The target is a UspA-like universal stress protein from Halobacteria. Its site spans strands, helices and loops, where hydrophobic side chains lie beside aspartates and glutamates. The binder is a nanobody (VHH), and residues are numbered sequentially along each chain, not by an antibody scheme.

Target sequence: MHYLVAVDGSEPSDGALDHALMLSAALDASLTVAYAVEPNAVEPNADGDDSLYTEDPDDAEARGERIVADATGRAAENGVDAEAVLLYGDAVETITAYAAENGVDGIVVGHRGLSDRVEGMVGSVAKRLVANAAVPVTVVR

Starting nanobody: QLQLVESGGGLVQAGGSMRLSCAASRNVDLMKVGWHRQAPGKQRELVAKIFFGKTTYADSVKGRFTISRDNTKNTVYLQMNSLKVEDTAVYYCAAPLWISTFSYWGQGTQVTVSS

Computed backbone of the complex, before any changes:
């Protein structure tokens, strides 16, 4: 059994990681921690100005490296030897392709990402993974 | 899996120009892609990198080489101008596999610059 957990540094993705660690330990399964690198981050400013930040791609990659390193460190603290991967591009497209090509048996994801603010709603990445993945998807609330 | 195939190499006289192509088996418009070269008896070196549209060049080729990408063809190009004999090498395109290190490599294409 091989699980993939998608992380983005948000509280819901931390919950998804905790669940994936429990599953991997209980099932003696392998775990991959995945982060999708998307460098053109958009952050609305507090005054409602339309200024958008364009992030240096090397900085976006470095942030992803920190996120997966923190996740694998937390896995190691829980006795799980997780592999970390950086995927480049749209999270849903890259995660589904990786899962198909690398023998992933299940995907674990938080119900919302960093930009999803609608209470009680499943975020767009989780919905799209459920719709497009060829393997079971566990959405962690 | 990602597959990378280089083409466009060959023999060229010093001062000439040549364009190399790296065809990818899938969309690479957001991926880090690098051109590397290995001259006889030397270690492989990064020549140019494109990453989400940011370009980076080795000092030895700045102003002479241009990396670019045609996302409609999943192809990365290396335009090489004002070629010198010391540019003679096997040229490889590469992309990372899982952590920022270049892990997927093409087979290479020979560039020979004659005096």
């Amino acid at each position: 059994m091989h699980y993939l957990v998608a992380v983005d540094g948000s509280e819901p993705s931390d919950g998804a990681l905790d669940h994936a660690l429990m599953l991997s330990a209980a099932l003696d399964a392998s775990l991959t921690v995945a982060y999708a690198v998307e460098p053109n981050a958009v952050e609305p400013n507090a005054d409602g100005d339309d200024s958008l930040y364009t992030e240096d791609p090397d900085d976006a990659e470095a942030r992803g490296e920190r996120i997966v390193a923190d996740a694998t460190g937390r896995a190691a603290e829980n006795g799980v030897d997780a592999e970390a991967v950086l995927l480049y591009g749209d999270a849903v497209e890259t995660i589904t392709a990786y899962a198909a090509e690398n023998g992933v048996d299940g995907i674990v994801v938080g119900h919302r990402g960093l930009s999803d603010r609608v209470e009680g709603m499943v975020g767009s990445v989780a919905k799209r993974l459920v719709a497009n993945a060829a393997v079971p998807v566990t959405v962690v609330r | 899996q990602l597959q990378l195939v280089e083409s466009g190499g060959g023999l060229v006289q010093a001062g000439g120009s040549m364009r190399l192509s790296c065809a990818a088996s899938r969309n690479v418009d957001l991926m880090k892609v690098g051109w590397h070269r290995q001259a006889p008896g030397k270690q492989r070196e990064l020549v140019a990198k494109i990453f989400f549209g940011k370009t980076t060049y080795a000092d030895s080729v700045k102003g002479r080489f241009t990396i670019s990408r045609d996302n409609t063809k999943n192809t990365v190009y290396l335009q090489m101008n004002s070629l010198k004999v010391e540019d003679t090498a096997v040229y490889y395109c590469a992309a990372p596999l899982w952590i920022s290190t270049f892990s997927y490599w093409g087979q290479g294409t020979q560039v020979t610059v004659s005096s």

All structures and binding outcomes here come from predictions of the interface, not from measurements. Each variant is compared with the reference, the best design so far, which at first is the starting nanobody. In that design, binder Arg26 and Lys32 of CDR1 form salt bridges with target Glu101 and Glu61 respectively, CDR2 sits around target Pro57, and CDR3 reaches the strand bearing target Leu86 and Tyr88.

The first variant mutates binder phenylalanine 52 to methionine, replacing a CDR2 ring that rests against target Val37, Pro39 and Pro57. Predicted binding is weaker. The complex cannot be modelled reliably, but a flexible chain plausibly covers this nonpolar patch less well than a flat ring.

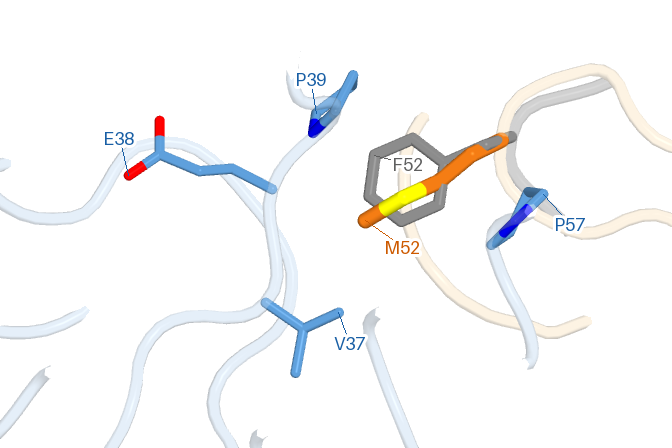
Phenylalanine 52 to methionine, with the old side chain gray, the new one orange, and target Val37, Glu38, Pro39 and Pro57 blue. Dashes in these pictures mark polar contacts in a single prediction; only those that persist from model to model count as bonds in the text.

In CDR3, serine 100 to alanine removes the hydroxyl from a residue that lies against target Glu61 and hydrogen-bonds to Glu65. Predicted binding is essentially unchanged, and serine stays. Alanine still meets Glu61, and a backbone hydrogen bond to target Tyr88 may offset the lost one.

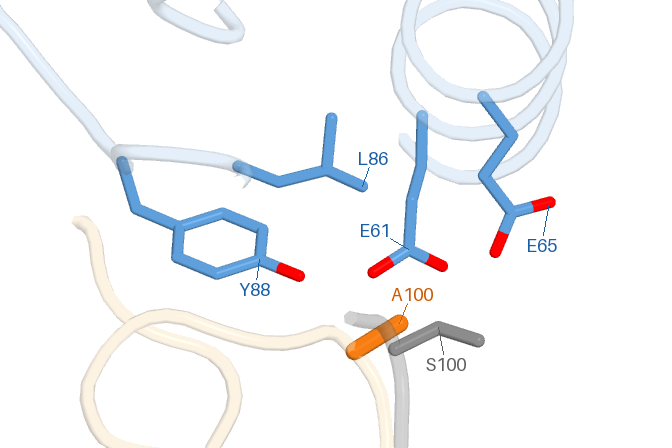
Serine 100 to alanine, beside target Glu61, Glu65, Leu86 and Tyr88.

Mutating binder phenylalanine 52 to leucine puts a branched aliphatic group in place of the ring on target Val37, Pro39 and Pro57. This is computed to be unfavorable. No dependable pose emerges, though the result suggests that hydrophobicity alone is insufficient here.

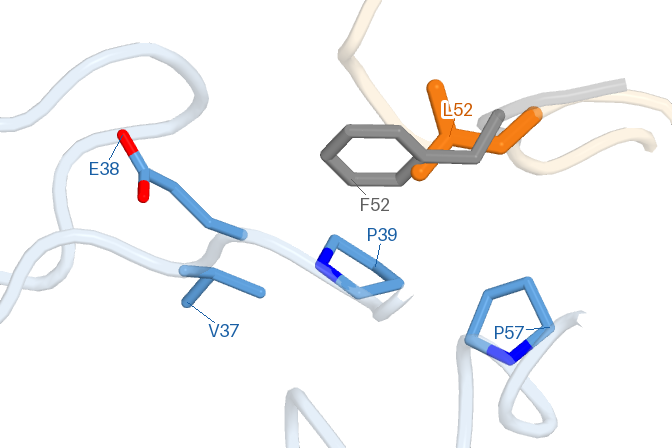
Phenylalanine 52 to leucine, near target Val37, Glu38, Pro39 and Pro57.

Next door in CDR2, phenylalanine 51 to histidine alters a ring that contacts target Pro57, Glu61 and Tyr88. The modelled interface deteriorates sharply, leaving the binder's placement uncertain. The smaller, more polar imidazole probably makes a poorer partner for the proline and tyrosine rings.

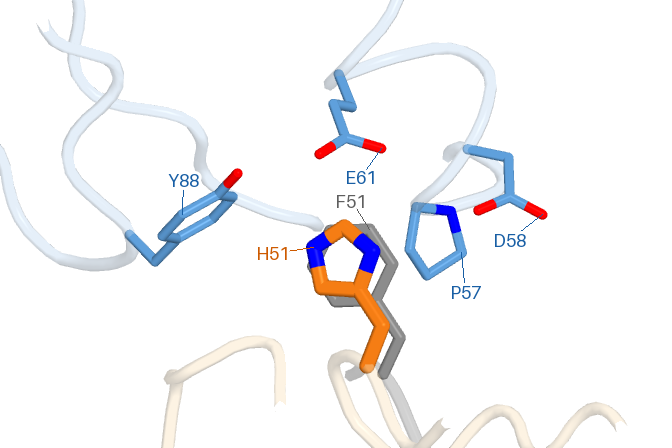
Phenylalanine 51 to histidine, among target Pro57, Asp58, Glu61 and Tyr88.

Proline 96 to methionine changes a CDR3 residue that leans on target Tyr88. The variant is expected to be a weaker binder. Its contacts cannot be assigned with confidence, but proline restricts the backbone and may help hold the loop in shape.

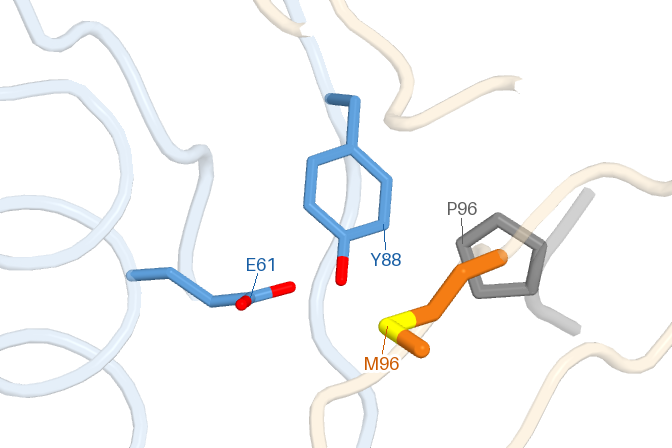
Proline 96 to methionine, with the variant laid onto the earlier design's pose by target Glu61 and Tyr88.

Lysine 49 to asparagine removes a CDR2 charge that pairs with target Asp58. Predicted binding is far weaker, and no reliable complex results. Asparagine is shorter and neutral, so loss of the salt bridge is a likely cause.

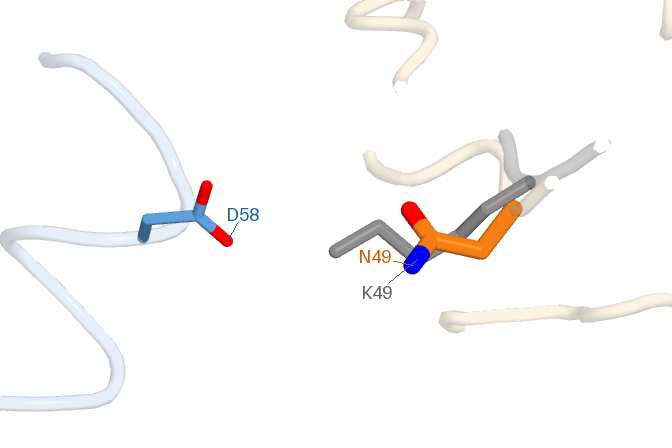
Lysine 49 to asparagine, opposite target Asp58.

Binder phenylalanine 52 to valine shortens the side chain covering target Val37, Pro39 and Pro57. The modelled interface deteriorates, and the pose is unresolved. Taken with methionine and leucine, valine points to a need for a broad aromatic surface at this position.

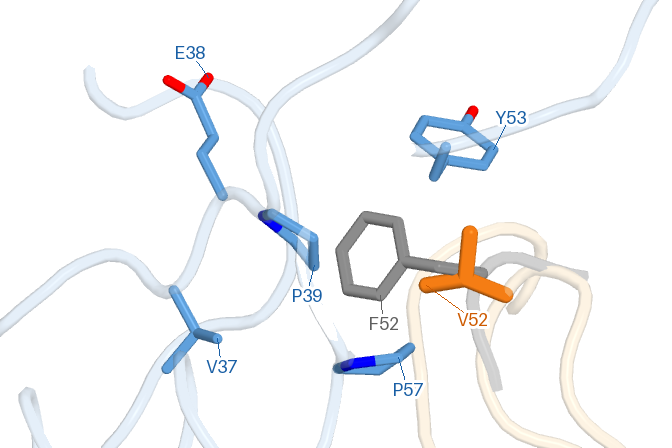
Phenylalanine 52 to valine, with target Val37, Glu38, Pro39, Tyr53 and Pro57.

Binder phenylalanine 51 to tyrosine adds a hydroxyl to the ring set against target Pro57, Glu61 and Tyr88. The mutation is computed to be strongly unfavorable. There is no trustworthy structure to inspect, but the hydroxyl may lack room or be buried without a partner.

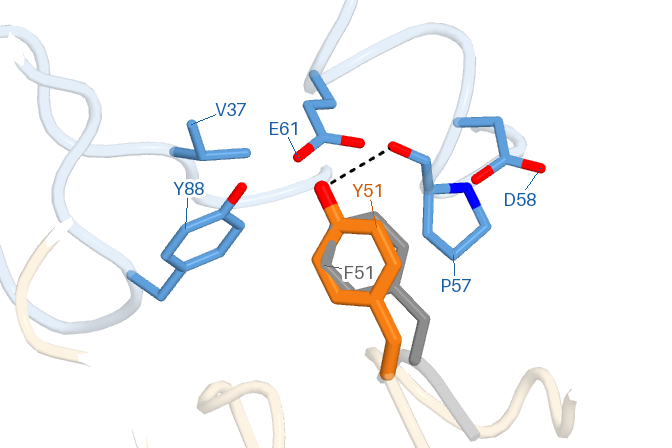
Phenylalanine 51 to tyrosine, amid target Val37, Pro57, Asp58, Glu61 and Tyr88.

Isoleucine 99 to valine trims a CDR3 residue that only grazes target Ala84. Predicted binding is stronger, and this variant becomes the reference. Valine merely brushes target Leu86 and Tyr88, so its contacts do not explain the gain; the smaller side chain may let the loop settle differently.

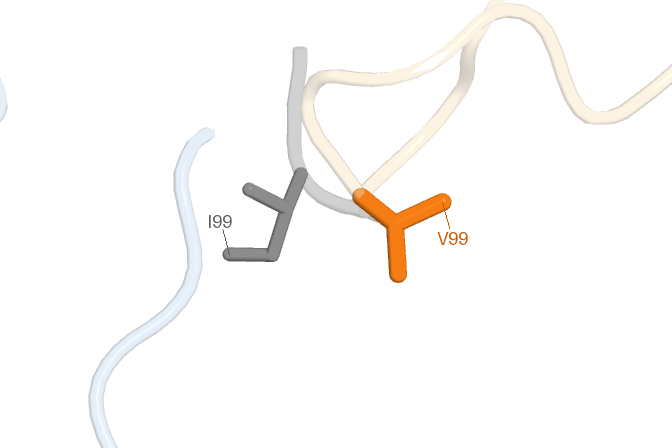
Isoleucine 99 to valine, with the old binder laid onto the new pose and no target residue close enough to draw.

With Val99 in place, binder phenylalanine 51 to glycine deletes the side chain that meets target Pro57, Glu61 and Tyr88. The result is expected to be a much weaker binder, and it has no well-defined pose. As with histidine and tyrosine, the likely problem is losing phenylalanine's close nonpolar fit, and glycine may also loosen CDR2.

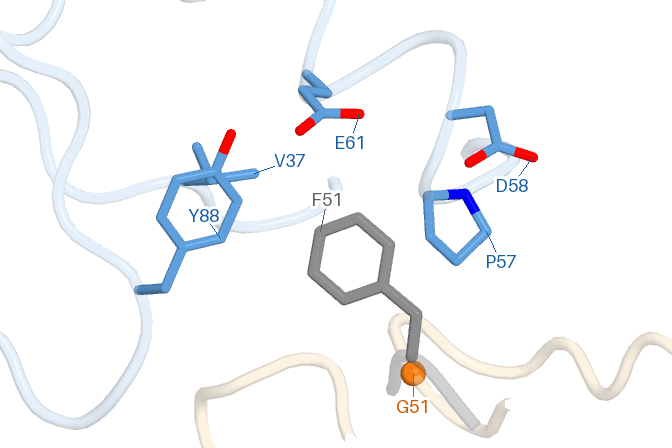
Phenylalanine 51 to glycine, with the variant laid onto the earlier design's pose near target Val37, Pro57, Asp58, Glu61 and Tyr88.

Binder valine 99 to methionine lengthens the residue that lightly touches target Leu86 and Tyr88. Predicted binding is weaker, so valine is kept. Methionine actually packs more fully, against target Ala84, Val85 and Leu86, but accommodating it may cost the loop a better fit elsewhere.

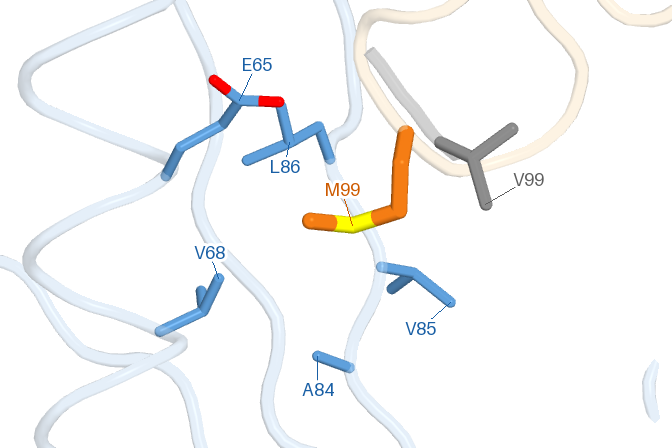
Valine 99 to methionine, with the old binder laid onto the new pose by target Glu65, Val68, Ala84, Val85 and Leu86.

In CDR1, leucine 30 to serine replaces a residue that, in the reference, contacts target Gly89 and Asp90 and shares a backbone hydrogen bond with Gly89. The mutation is computed to be about neutral and is not carried forward. Serine keeps only the packing against Gly89, which suggests that leucine's bulk contributes little.

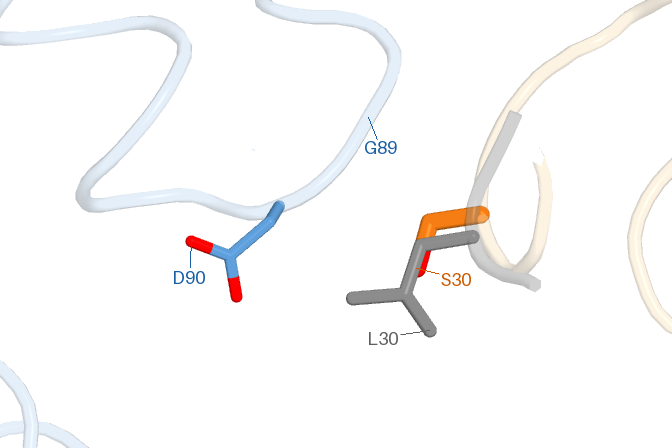
Leucine 30 to serine, next to target Gly89 and Asp90.

Tryptophan 98 to tyrosine exchanges a CDR3 ring that, in the reference, lies against the target's Thr94, Ala97, Tyr98 and Glu101. The modelled interface improves, and the mutation joins Val99 in a new reference. The new tyrosine nestles against target Val85, Leu87 and Tyr98, pairs backbone to backbone with Leu86, and hydrogen-bonds to Glu101 and Asn102. Binder Phe52 also gains packing with target Tyr53, and binder Ser100 with target Glu65. The slimmer ring probably lets the backbone lie along the strand while its hydroxyl reaches the helix.

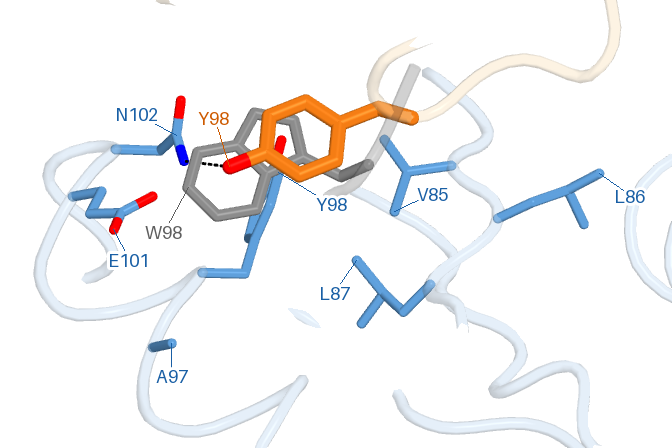
Tryptophan 98 to tyrosine, among target Val85, Leu86, Leu87, Tyr98, Glu101 and Asn102.

Binder tyrosine 98 to valine removes both the ring on target Val85, Leu87 and Tyr98 and the hydroxyl near Glu101 and Asn102. Predicted binding is much weaker. Valine only skims target Ala84, Val85 and Leu86, while binder Val99 loses a backbone hydrogen bond to target Tyr88 and binder Ser100 its packing with target Glu65. A large ring here seems to anchor the neighboring stretch of CDR3.

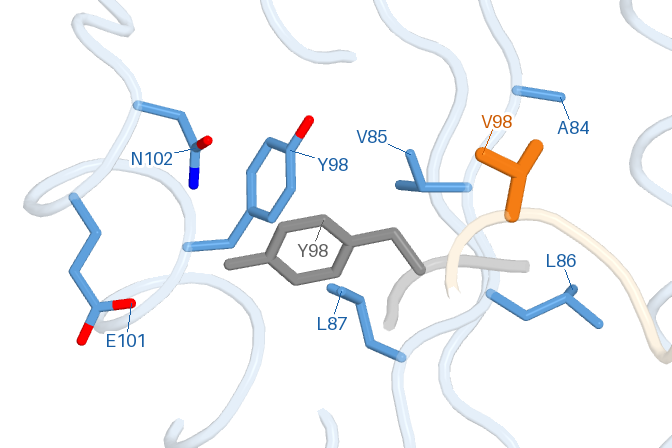
Tyrosine 98 to valine, with target Ala84 through Leu87, Tyr98, Glu101 and Asn102.

Binder serine 100 to arginine puts a long, positive side chain where serine touches target Glu61 and Glu65 and hydrogen-bonds to the latter. The modelled interface deteriorates severely. Arginine instead forms a salt bridge with target Asp81 and lies against Glu83, and the pose shifts. Binder Phe52 leaves target Tyr53, binder Lys54 stops packing against target Asp56, and binder Tyr98 loses its backbone bond to target Leu86. Despite its complementary charge, arginine appears too large for a space that accepts serine or alanine.

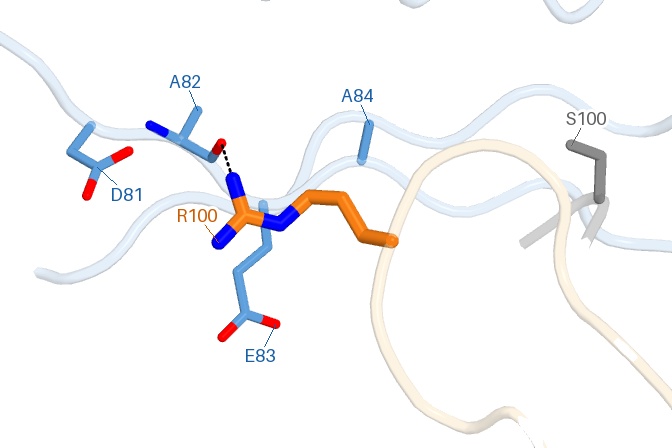
Serine 100 to arginine, with the old binder laid onto the new pose near target Asp81, Ala82, Glu83 and Ala84.

Leucine 30 to asparagine places a polar amide at a CDR1 position that now rests on target Tyr88. The variant is expected to be a stronger binder and becomes the reference. Asparagine keeps that contact, while binder Phe52 loses target Tyr53 and binder Tyr98 its hydrogen bond to target Glu101. These contacts do not account for the gain; since serine made little difference in an earlier reference, polarity alone may not either.

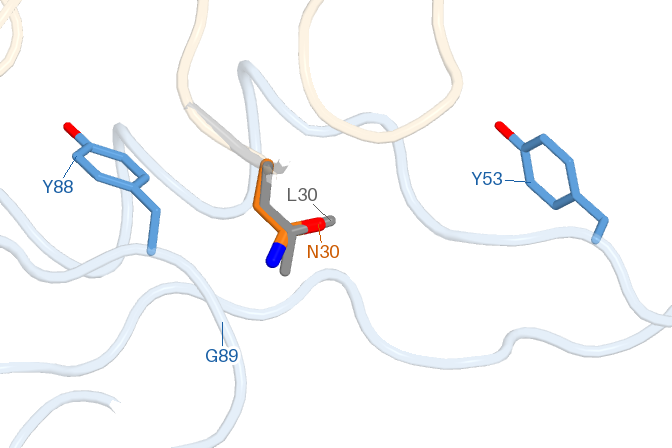
Leucine 30 to asparagine, alongside target Tyr53, Tyr88 and Gly89.

The best design overall combines leucine 30 to asparagine, tryptophan 98 to tyrosine and isoleucine 99 to valine. Its predicted binding is far stronger than that of the starting nanobody, and its interface is modelled with confidence.

Final nanobody: QLQLVESGGGLVQAGGSMRLSCAASRNVDNMKVGWHRQAPGKQRELVAKIFFGKTTYADSVKGRFTISRDNTKNTVYLQMNSLKVEDTAVYYCAAPLYVSTFSYWGQGTQVTVSS

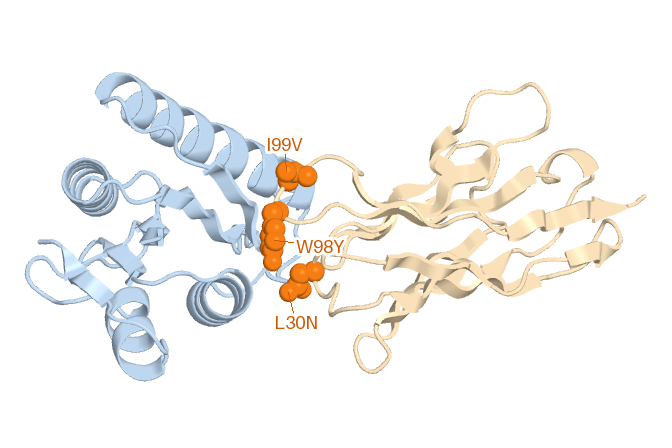
The whole final complex, with the target pale blue, the binder pale orange, and side chains that differ from the start as orange spheres.

Against this target, the predictions favor aromatic packing flanked by positive charges. In CDR2, they prefer phenylalanine at both 51 and 52, around target Pro57 and Tyr88, and lysine at 49 opposite target Asp58. Binder Arg26, Lys32 and Lys54 also form salt bridges with the acidic surface, though no variant tests them. In CDR3, they favor proline at 96, tyrosine at 98 with its backbone paired to target Leu86, a compact valine at 99, and a small serine or alanine at 100. In CDR1, asparagine is preferred to leucine at 30.

The predictions argue against aliphatic replacements at binder position 52, even close aromatic relatives of phenylalanine at 51, and a short, neutral residue at 49. They likewise disfavor a small side chain at 98, methionine at 96 or 99, and arginine at 100, even where the longer side chain finds new contacts.